The target is a putative bacterial endonuclease.

Target sequence: MNFRCKIGEIDIIGKDKDTLVFYEVKYRSSDYMGSPKEAINTHKIHKICRVSDFYRLINKIDENTKIRFDVISIKGEEIEWIKNAFEYI

Starting nanobody, numbered sequentially rather than by an antibody scheme: QVQLVESGGGLVQAGDSLTLSCAASGRIDDSYIMGWFRQHPGKEREFVASILWANGNTYYADSVKGRFTISRDDVKNMVYLQMNSLKPEDTAVYYCAALRLTPGRMSWSELGYWGQGTQVTVSS

Modelled complex:
């Protein structure tokens, strides 16, 4: 697993084999009651997708390169890494 | 494997400041999250602060926000906990922890690397 520093609204960009992965890291209070996926609103998803478009353009990423959007949810003692947390839109 | 050694604990007065250090031996890379926990006498270990190695982002327990600061030196493989405005209720054994992030659910207690702890005692 290869991580890189954040760019714009994307916290971490990395590679998993031949897949380019865009990570969103969410920190939650210990009393948060919602699910990890429930907290990702459509507005945020659109922003992440547009930043990913910009990243791929600037870095001349091949159009056929697989991309994926993951979420890492951190809540005190518990951490969950959700692969394919949302689709490109 | 990761080995962690804490230092900097001691006896201080309420209102004092103290800096804890954690030396990591072994490779810490961008796949790690590092943290500090503490254990009060007779209680379960509780989260204090964490720092994501990849981007340096930090998170704090509500009880320490504004008073404690976690930081890192990725060249020296060091993690620090600056503790200001200490209170008697901050008295605990403080542990440094490292957790390698992998897909799925994780917990520090199950998968983390832990130091032996350093005692902090705050007298009134």

Every structure and every effect of a mutation described here is inferred from computer predictions, not measured.

## L101A and T102D

After the mutations L101A and T102D in CDR3, does predicted binding go down? Yes, it goes down. The binder's L101 rests against the target's I79 and W81, whereas alanine meets I12 and Y23 in a shifted pose. Aspartate loses threonine's faint touch on W81. New contacts form in CDR1, but the binder's G104 loses its backbone hydrogen bond to W81. The starting sequence remains the template, the best design so far and the basis for further mutations.

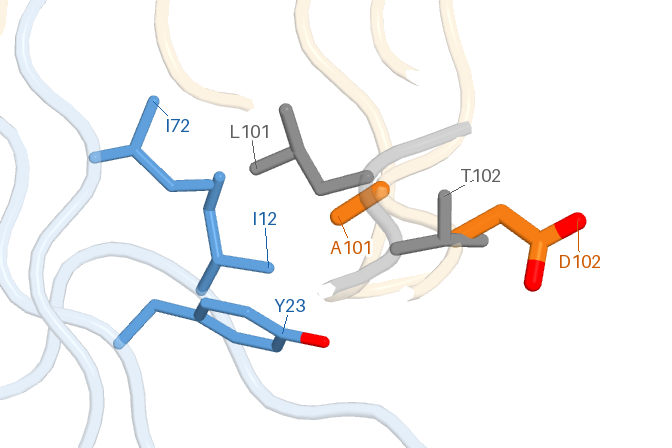
L101A and T102D near target I12, Y23 and I72, with the old binder laid onto the new pose, old side chains gray, new ones orange and target residues blue. Here and below, any dashes link polar atoms that lie close in one sampled model; a bond that most other predictions lack is treated as absent in the text.

## L52V and L101V

Would you expect L52V with L101V to enhance affinity, reduce it or be neutral? It is predicted to reduce it greatly. In the template, L52 in CDR2 lies against target V25, and L101 against I79 and W81. With both shortened, the binder cannot be placed reliably. Valine may lack the reach for these hydrophobic partners, though either mutation could be responsible. Both leucines stay.

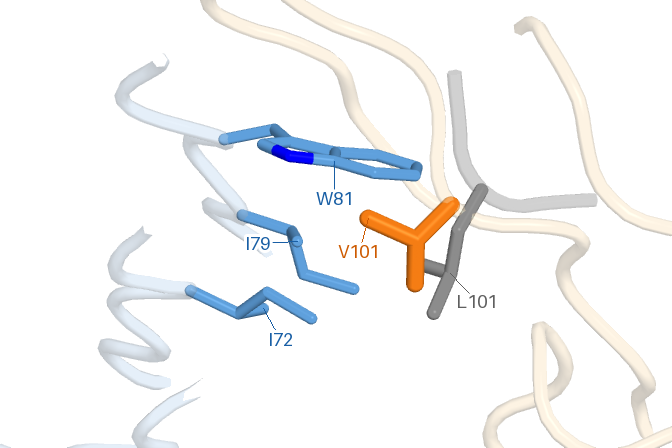
L101V with target I72, I79 and W81.

## Y59R and L99A

Would Y59R with L99A make a better or a worse binder? Much worse, in the prediction. Y59 in CDR2 leans on target Y27 and hydrogen-bonds to the backbone of R28, while L99 in CDR3 only grazes I79. No dependable pose emerges for this design. Losing the aromatic contact is a plausible cause, but the mutations are not tested apart, and neither is kept.

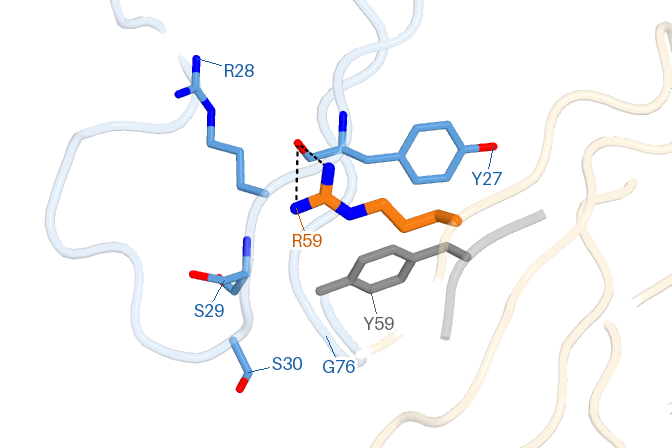
Y59R with target Y27, R28, S29, S30 and G76.

## Y32W and T102R

How does predicted affinity change with Y32W and T102R? It rises. Position 32 in CDR1 makes no lasting target contact with either ring, and arginine at 102 merely brushes target W81, as threonine does. Elsewhere, the binder's D62 comes near target D31, a pairing of like charges that should not help. The contacts do not explain the gain, but both mutations enter the template.

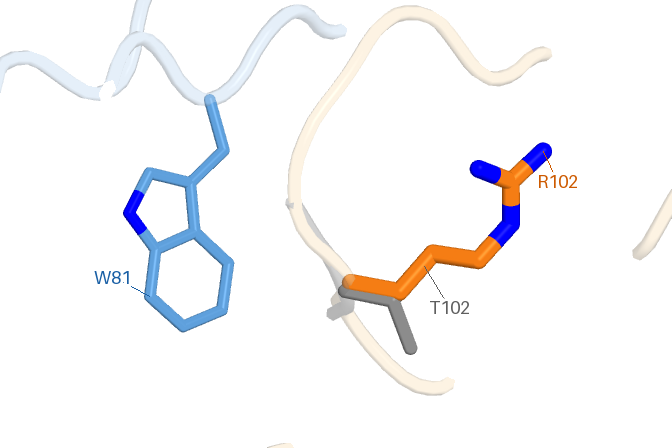
T102R with target W81.

## L101P

Does L101P compromise binding? Yes, predicted binding suffers severely. Where leucine fits against target I79 and W81, proline leaves the whole pose uncertain. Its ring restricts the backbone and reaches less far, so it may both distort CDR3 and give up hydrophobic contact. The template keeps leucine.

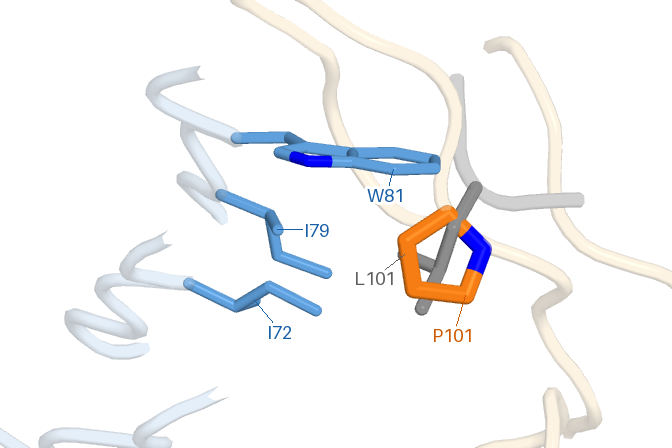
L101P with target I72, I79 and W81.

## N55G and L101F

What do N55G and L101F do to the strength of the complex? They are predicted to weaken it greatly. N55 in CDR2 hydrogen-bonds to the backbone of target D11 and touches I12, and glycine removes its side chain. Phenylalanine meanwhile puts a broad ring where leucine meets I79 and W81. The resulting pose is too uncertain to show which change matters, and both are dropped.

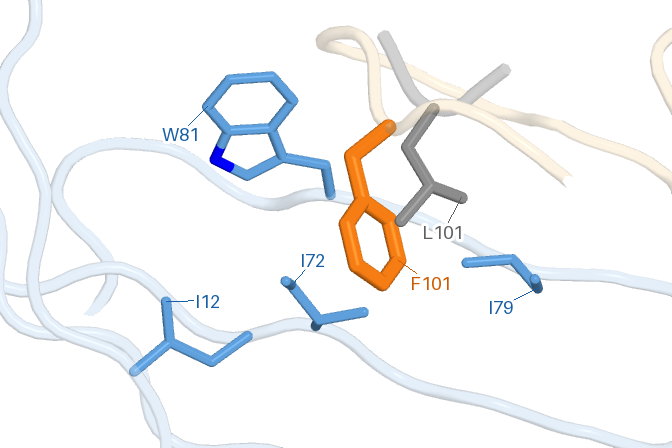
L101F with target I12, I72, I79 and W81.

## L101A

Is L101A on its own affinity-enhancing, affinity-reducing or neutral? Strongly affinity-reducing, as computed. A methyl group replaces the side chain that spans target I79 and W81, and the binder finds no convincing position. Because this mutation comes alone, it points to the leucine side chain itself as an anchor. The template is unchanged.

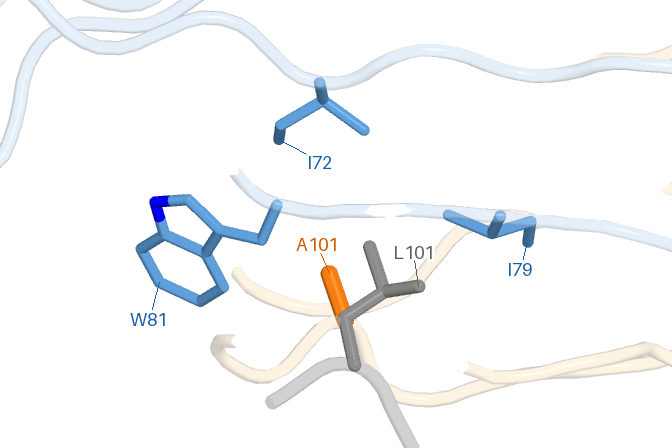
L101A with target I72, I79 and W81.

## S50T and L101Y

Suppose we make S50T and L101Y: is binding better or worse? It is predicted to be far worse. S50 in CDR2 has no regular partner on the target, while L101 has I79 and W81. The new contacts cannot be read with confidence. Tyrosine's bulk and polar hydroxyl may suit that hydrophobic patch poorly, although S50T could contribute. Neither is retained.

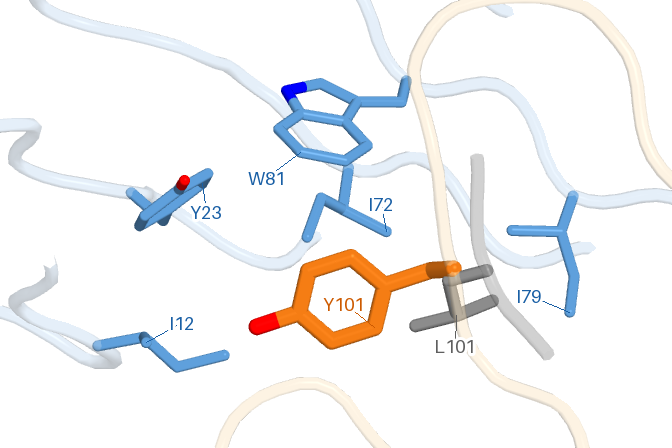
L101Y with target I12, Y23, I72, I79 and W81.

## W108F

Which way does predicted affinity move with W108F? It rises. This CDR3 tryptophan lies against target E77 and I79 and hydrogen-bonds to the backbone of G76. Phenylalanine gives up G76 and I79 but preserves the packing and main-chain hydrogen bonds with E77. The binder's framework residue F37 now reaches E77, while its S107 loses that contact. Perhaps the smaller ring lets the framework settle closer. W108F joins the template.

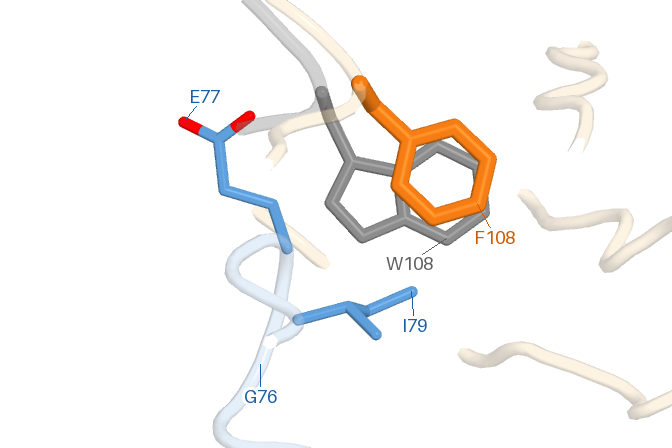
W108F with target G76, E77 and I79.

## G104Q

Is binding compromised by G104Q? Yes, and badly, according to the prediction. G104 in CDR3 bonds backbone to backbone with target W81. Glutamine loses that hydrogen bond and only skims I79, E80 and W81, and the binder's neighboring R105 comes off E80. Glycine probably allows a close approach or a backbone shape that glutamine cannot match, and it stays.

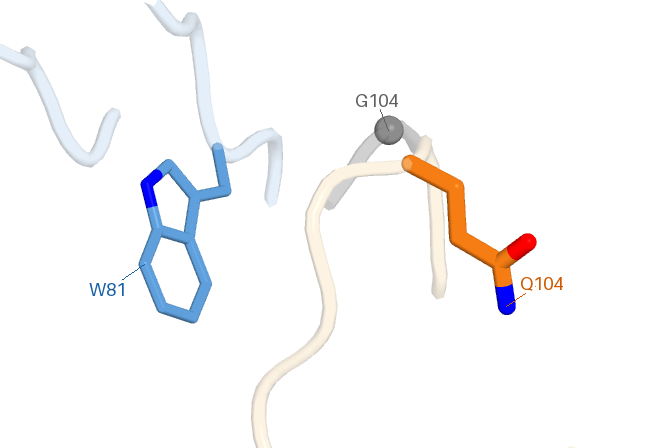
G104Q with target W81.

## W32Y and M106Y

How do W32Y and M106Y affect the modelled strength of the complex? They do nothing notable. Position 32 still has no steady partner. Tyrosine at 106 in CDR3 retains methionine's backbone hydrogen bond and packing with target I79, which suggests some freedom in the side chain here. With no gain, the template keeps W32 and M106.

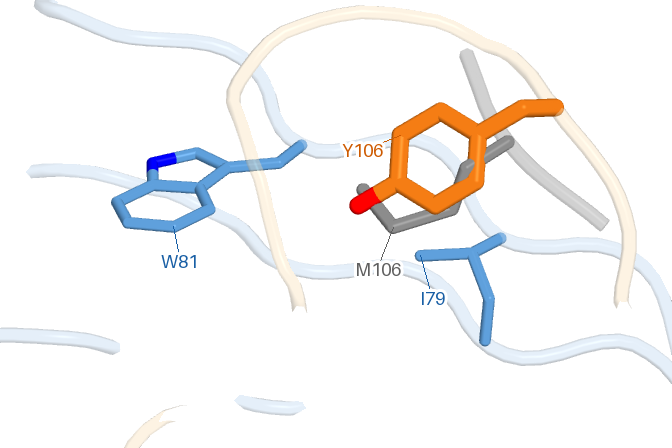
M106Y with target I79 and W81.

## A54M

After A54M, does predicted binding drop? Yes, it drops. A54 in CDR2 sits against target I12 and shares a backbone hydrogen bond with M1. Methionine keeps I12 and reaches I72, but the bond to M1 disappears. The longer side chain may hold the loop away from the target, outweighing its added hydrophobic contact. Alanine stays.

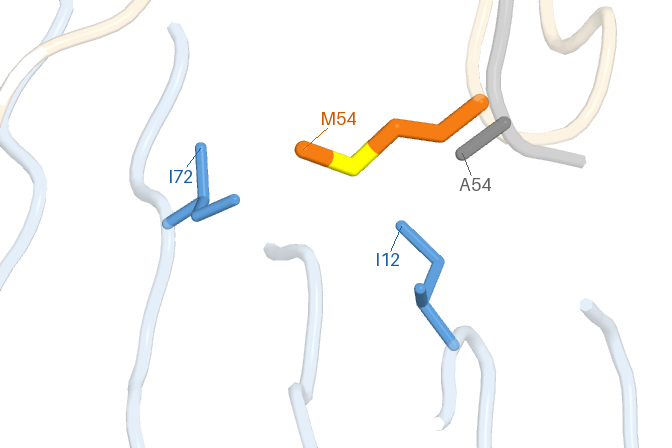
A54M with target I12 and I72.

## R102T and S107T

Should we class R102T with S107T as enhancing, reducing or neutral? Neutral, for predicted affinity. Either residue at 102 makes only glancing contact with target W81. S107 in CDR3 touches target E78, and threonine there adds E77, so an extra contact need not mean a better design. The template stands.

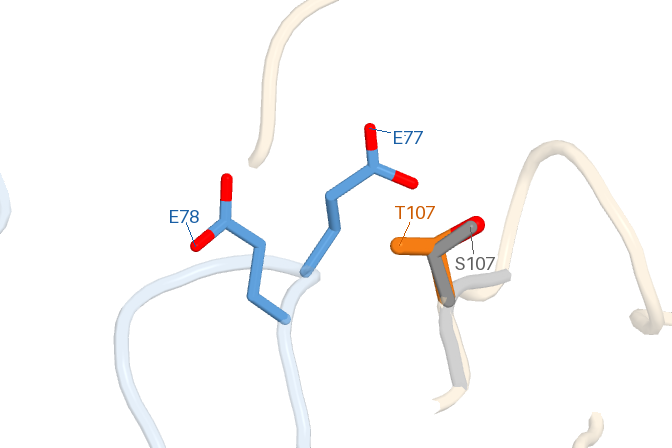
S107T with target E77 and E78.

## S107P and S109T

Would S107P with S109T leave the nanobody better or worse at binding? Far worse, as modelled. In the template, S107 lies against target E78, and S109 hydrogen-bonds to E77 through both backbone and side chain. This design has no trustworthy pose. Proline's rigidity or threonine's branching could disturb this closely bonded stretch of CDR3, and both serines stay.

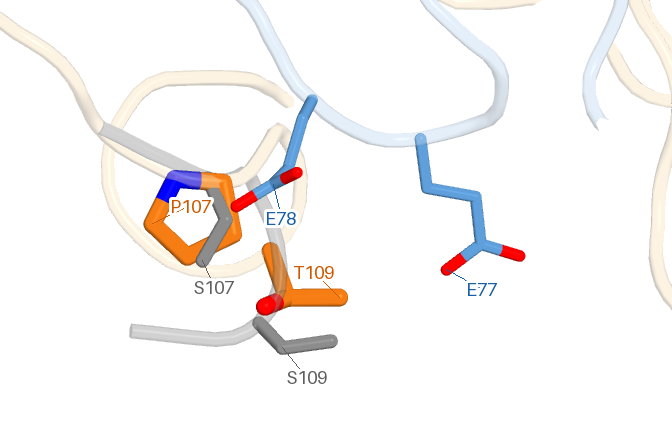
S107P and S109T with target E77 and E78.

## M34L and M106Q

What happens to predicted affinity with M34L and M106Q? It rises. Position 34 in CDR1 has no sustained target contact before or after. Glutamine at 106 keeps the same backbone hydrogen bond and packing with target I79 as methionine. The contacts offer no explanation, and neither mutation can take the credit alone. Both pass into the template.

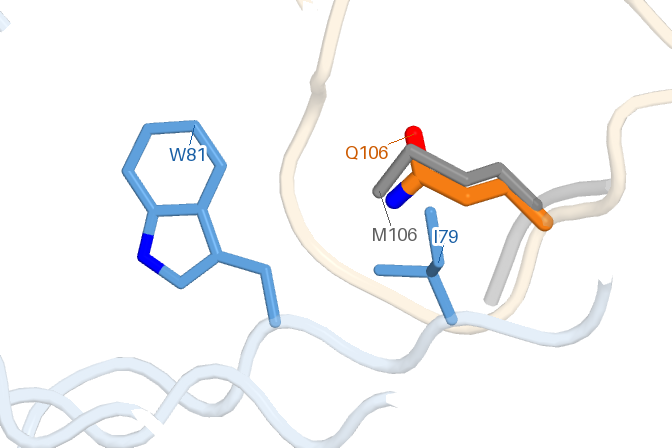
M106Q with target I79 and W81.

## L101W

What does L101W do to the complex? It greatly lowers its predicted strength. Tryptophan keeps target W81 and reaches Y23 and I72, but abandons I79. The binder's I33 also loses I79, and its N55 loses I12, although its F108 picks up I79. The large ring seems to displace its neighbors from their partners, and it is not adopted.

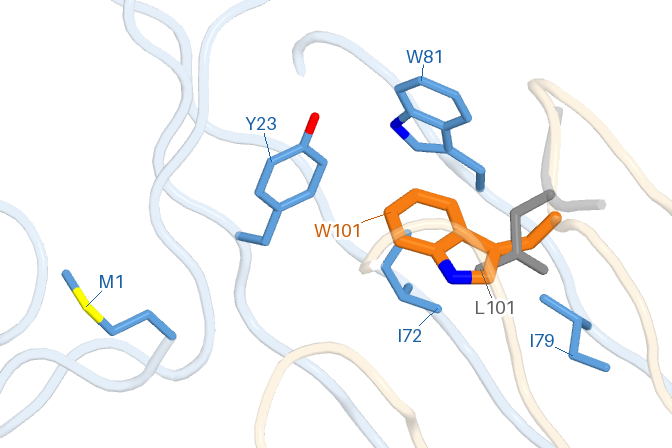
L101W with target M1, Y23, I72, I79 and W81.

## I33V and R102I

Does binding decline after I33V and R102I? Yes, it is predicted to decline. Valine at 33 in CDR1 still meets target I79, and isoleucine at 102 brushes W81 just as arginine does. A smaller side chain might cover I79 less fully, but the unchanged partners leave the cause open. Neither mutation is kept.

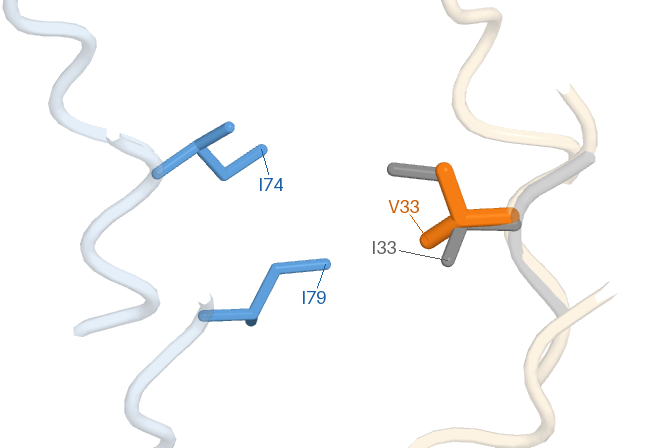
I33V with target I74 and I79.

## L101F

Taken alone, does L101F enhance affinity, reduce it or leave it level? It reduces predicted affinity. Phenylalanine holds on to target I79 but trades W81 for I72. Being hydrophobic is apparently not enough, as a flat ring does not reproduce the fit of a branched leucine. The template keeps L101.

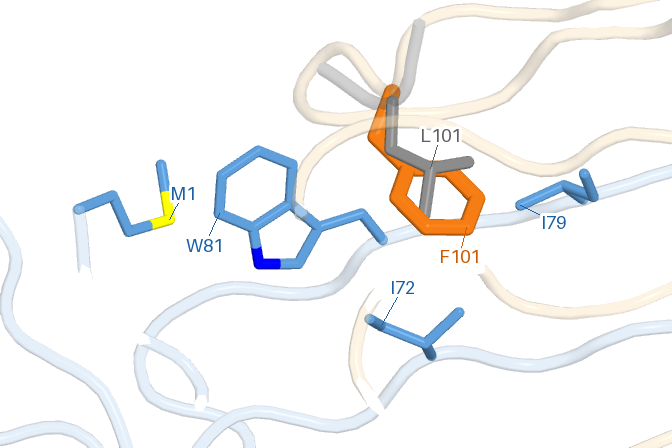
L101F with target M1, I72, I79 and W81.

## The resulting design

The best design carries Y32W, M34L, T102R, M106Q and W108F. It is predicted to bind far better than the starting nanobody, with a confidently modelled interface.

Its sequence: QVQLVESGGGLVQAGDSLTLSCAASGRIDDSWILGWFRQHPGKEREFVASILWANGNTYYADSVKGRFTISRDDVKNMVYLQMNSLKPEDTAVYYCAALRLRPGRQSFSELGYWGQGTQVTVSS

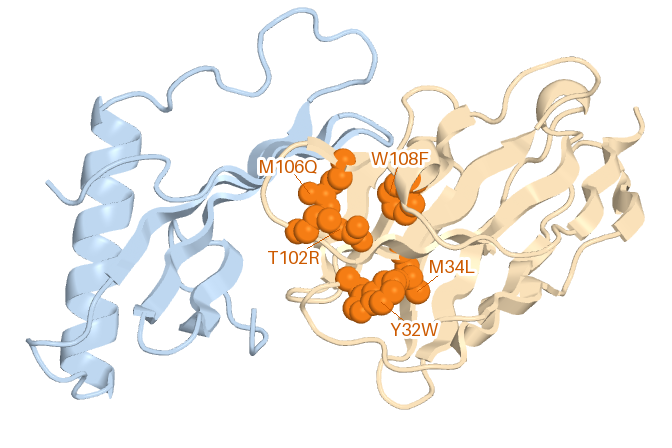
The whole final complex, with the target pale blue, the binder pale orange and the side chains that differ from the start as orange spheres.

So what does this target want from a binder? The predictions favor a CDR3 whose backbone pairs with the target from E77 to W81: binder G104 with W81, Q106 with I79, and F108 with E77, where S109 adds hydrogen bonds. Glycine is preferred to glutamine at 104, and phenylalanine to tryptophan at 108. Position 106 keeps its contacts as methionine, tyrosine or glutamine.

Beside that stretch, the predictions favor closely sized hydrophobic side chains, above all leucine at 101 against target I79 and W81. The best design also retains I33 against target I79, L52 against I12 and V25, a small A54 against I12, a polar N55 bonded to the backbone of D11, and an aromatic Y59 against Y27 and I74. Of these supporting positions, only 54 is tested alone. The binder's W32, L34 and R102 arrive in favorable pairs but have no clear role at the interface.

The predictions argue against shrinking, enlarging or stiffening residue 101, and against long side chains at 54 or 104. Less certainly, they also disfavor proline at 107 and the loss of the ring at 59.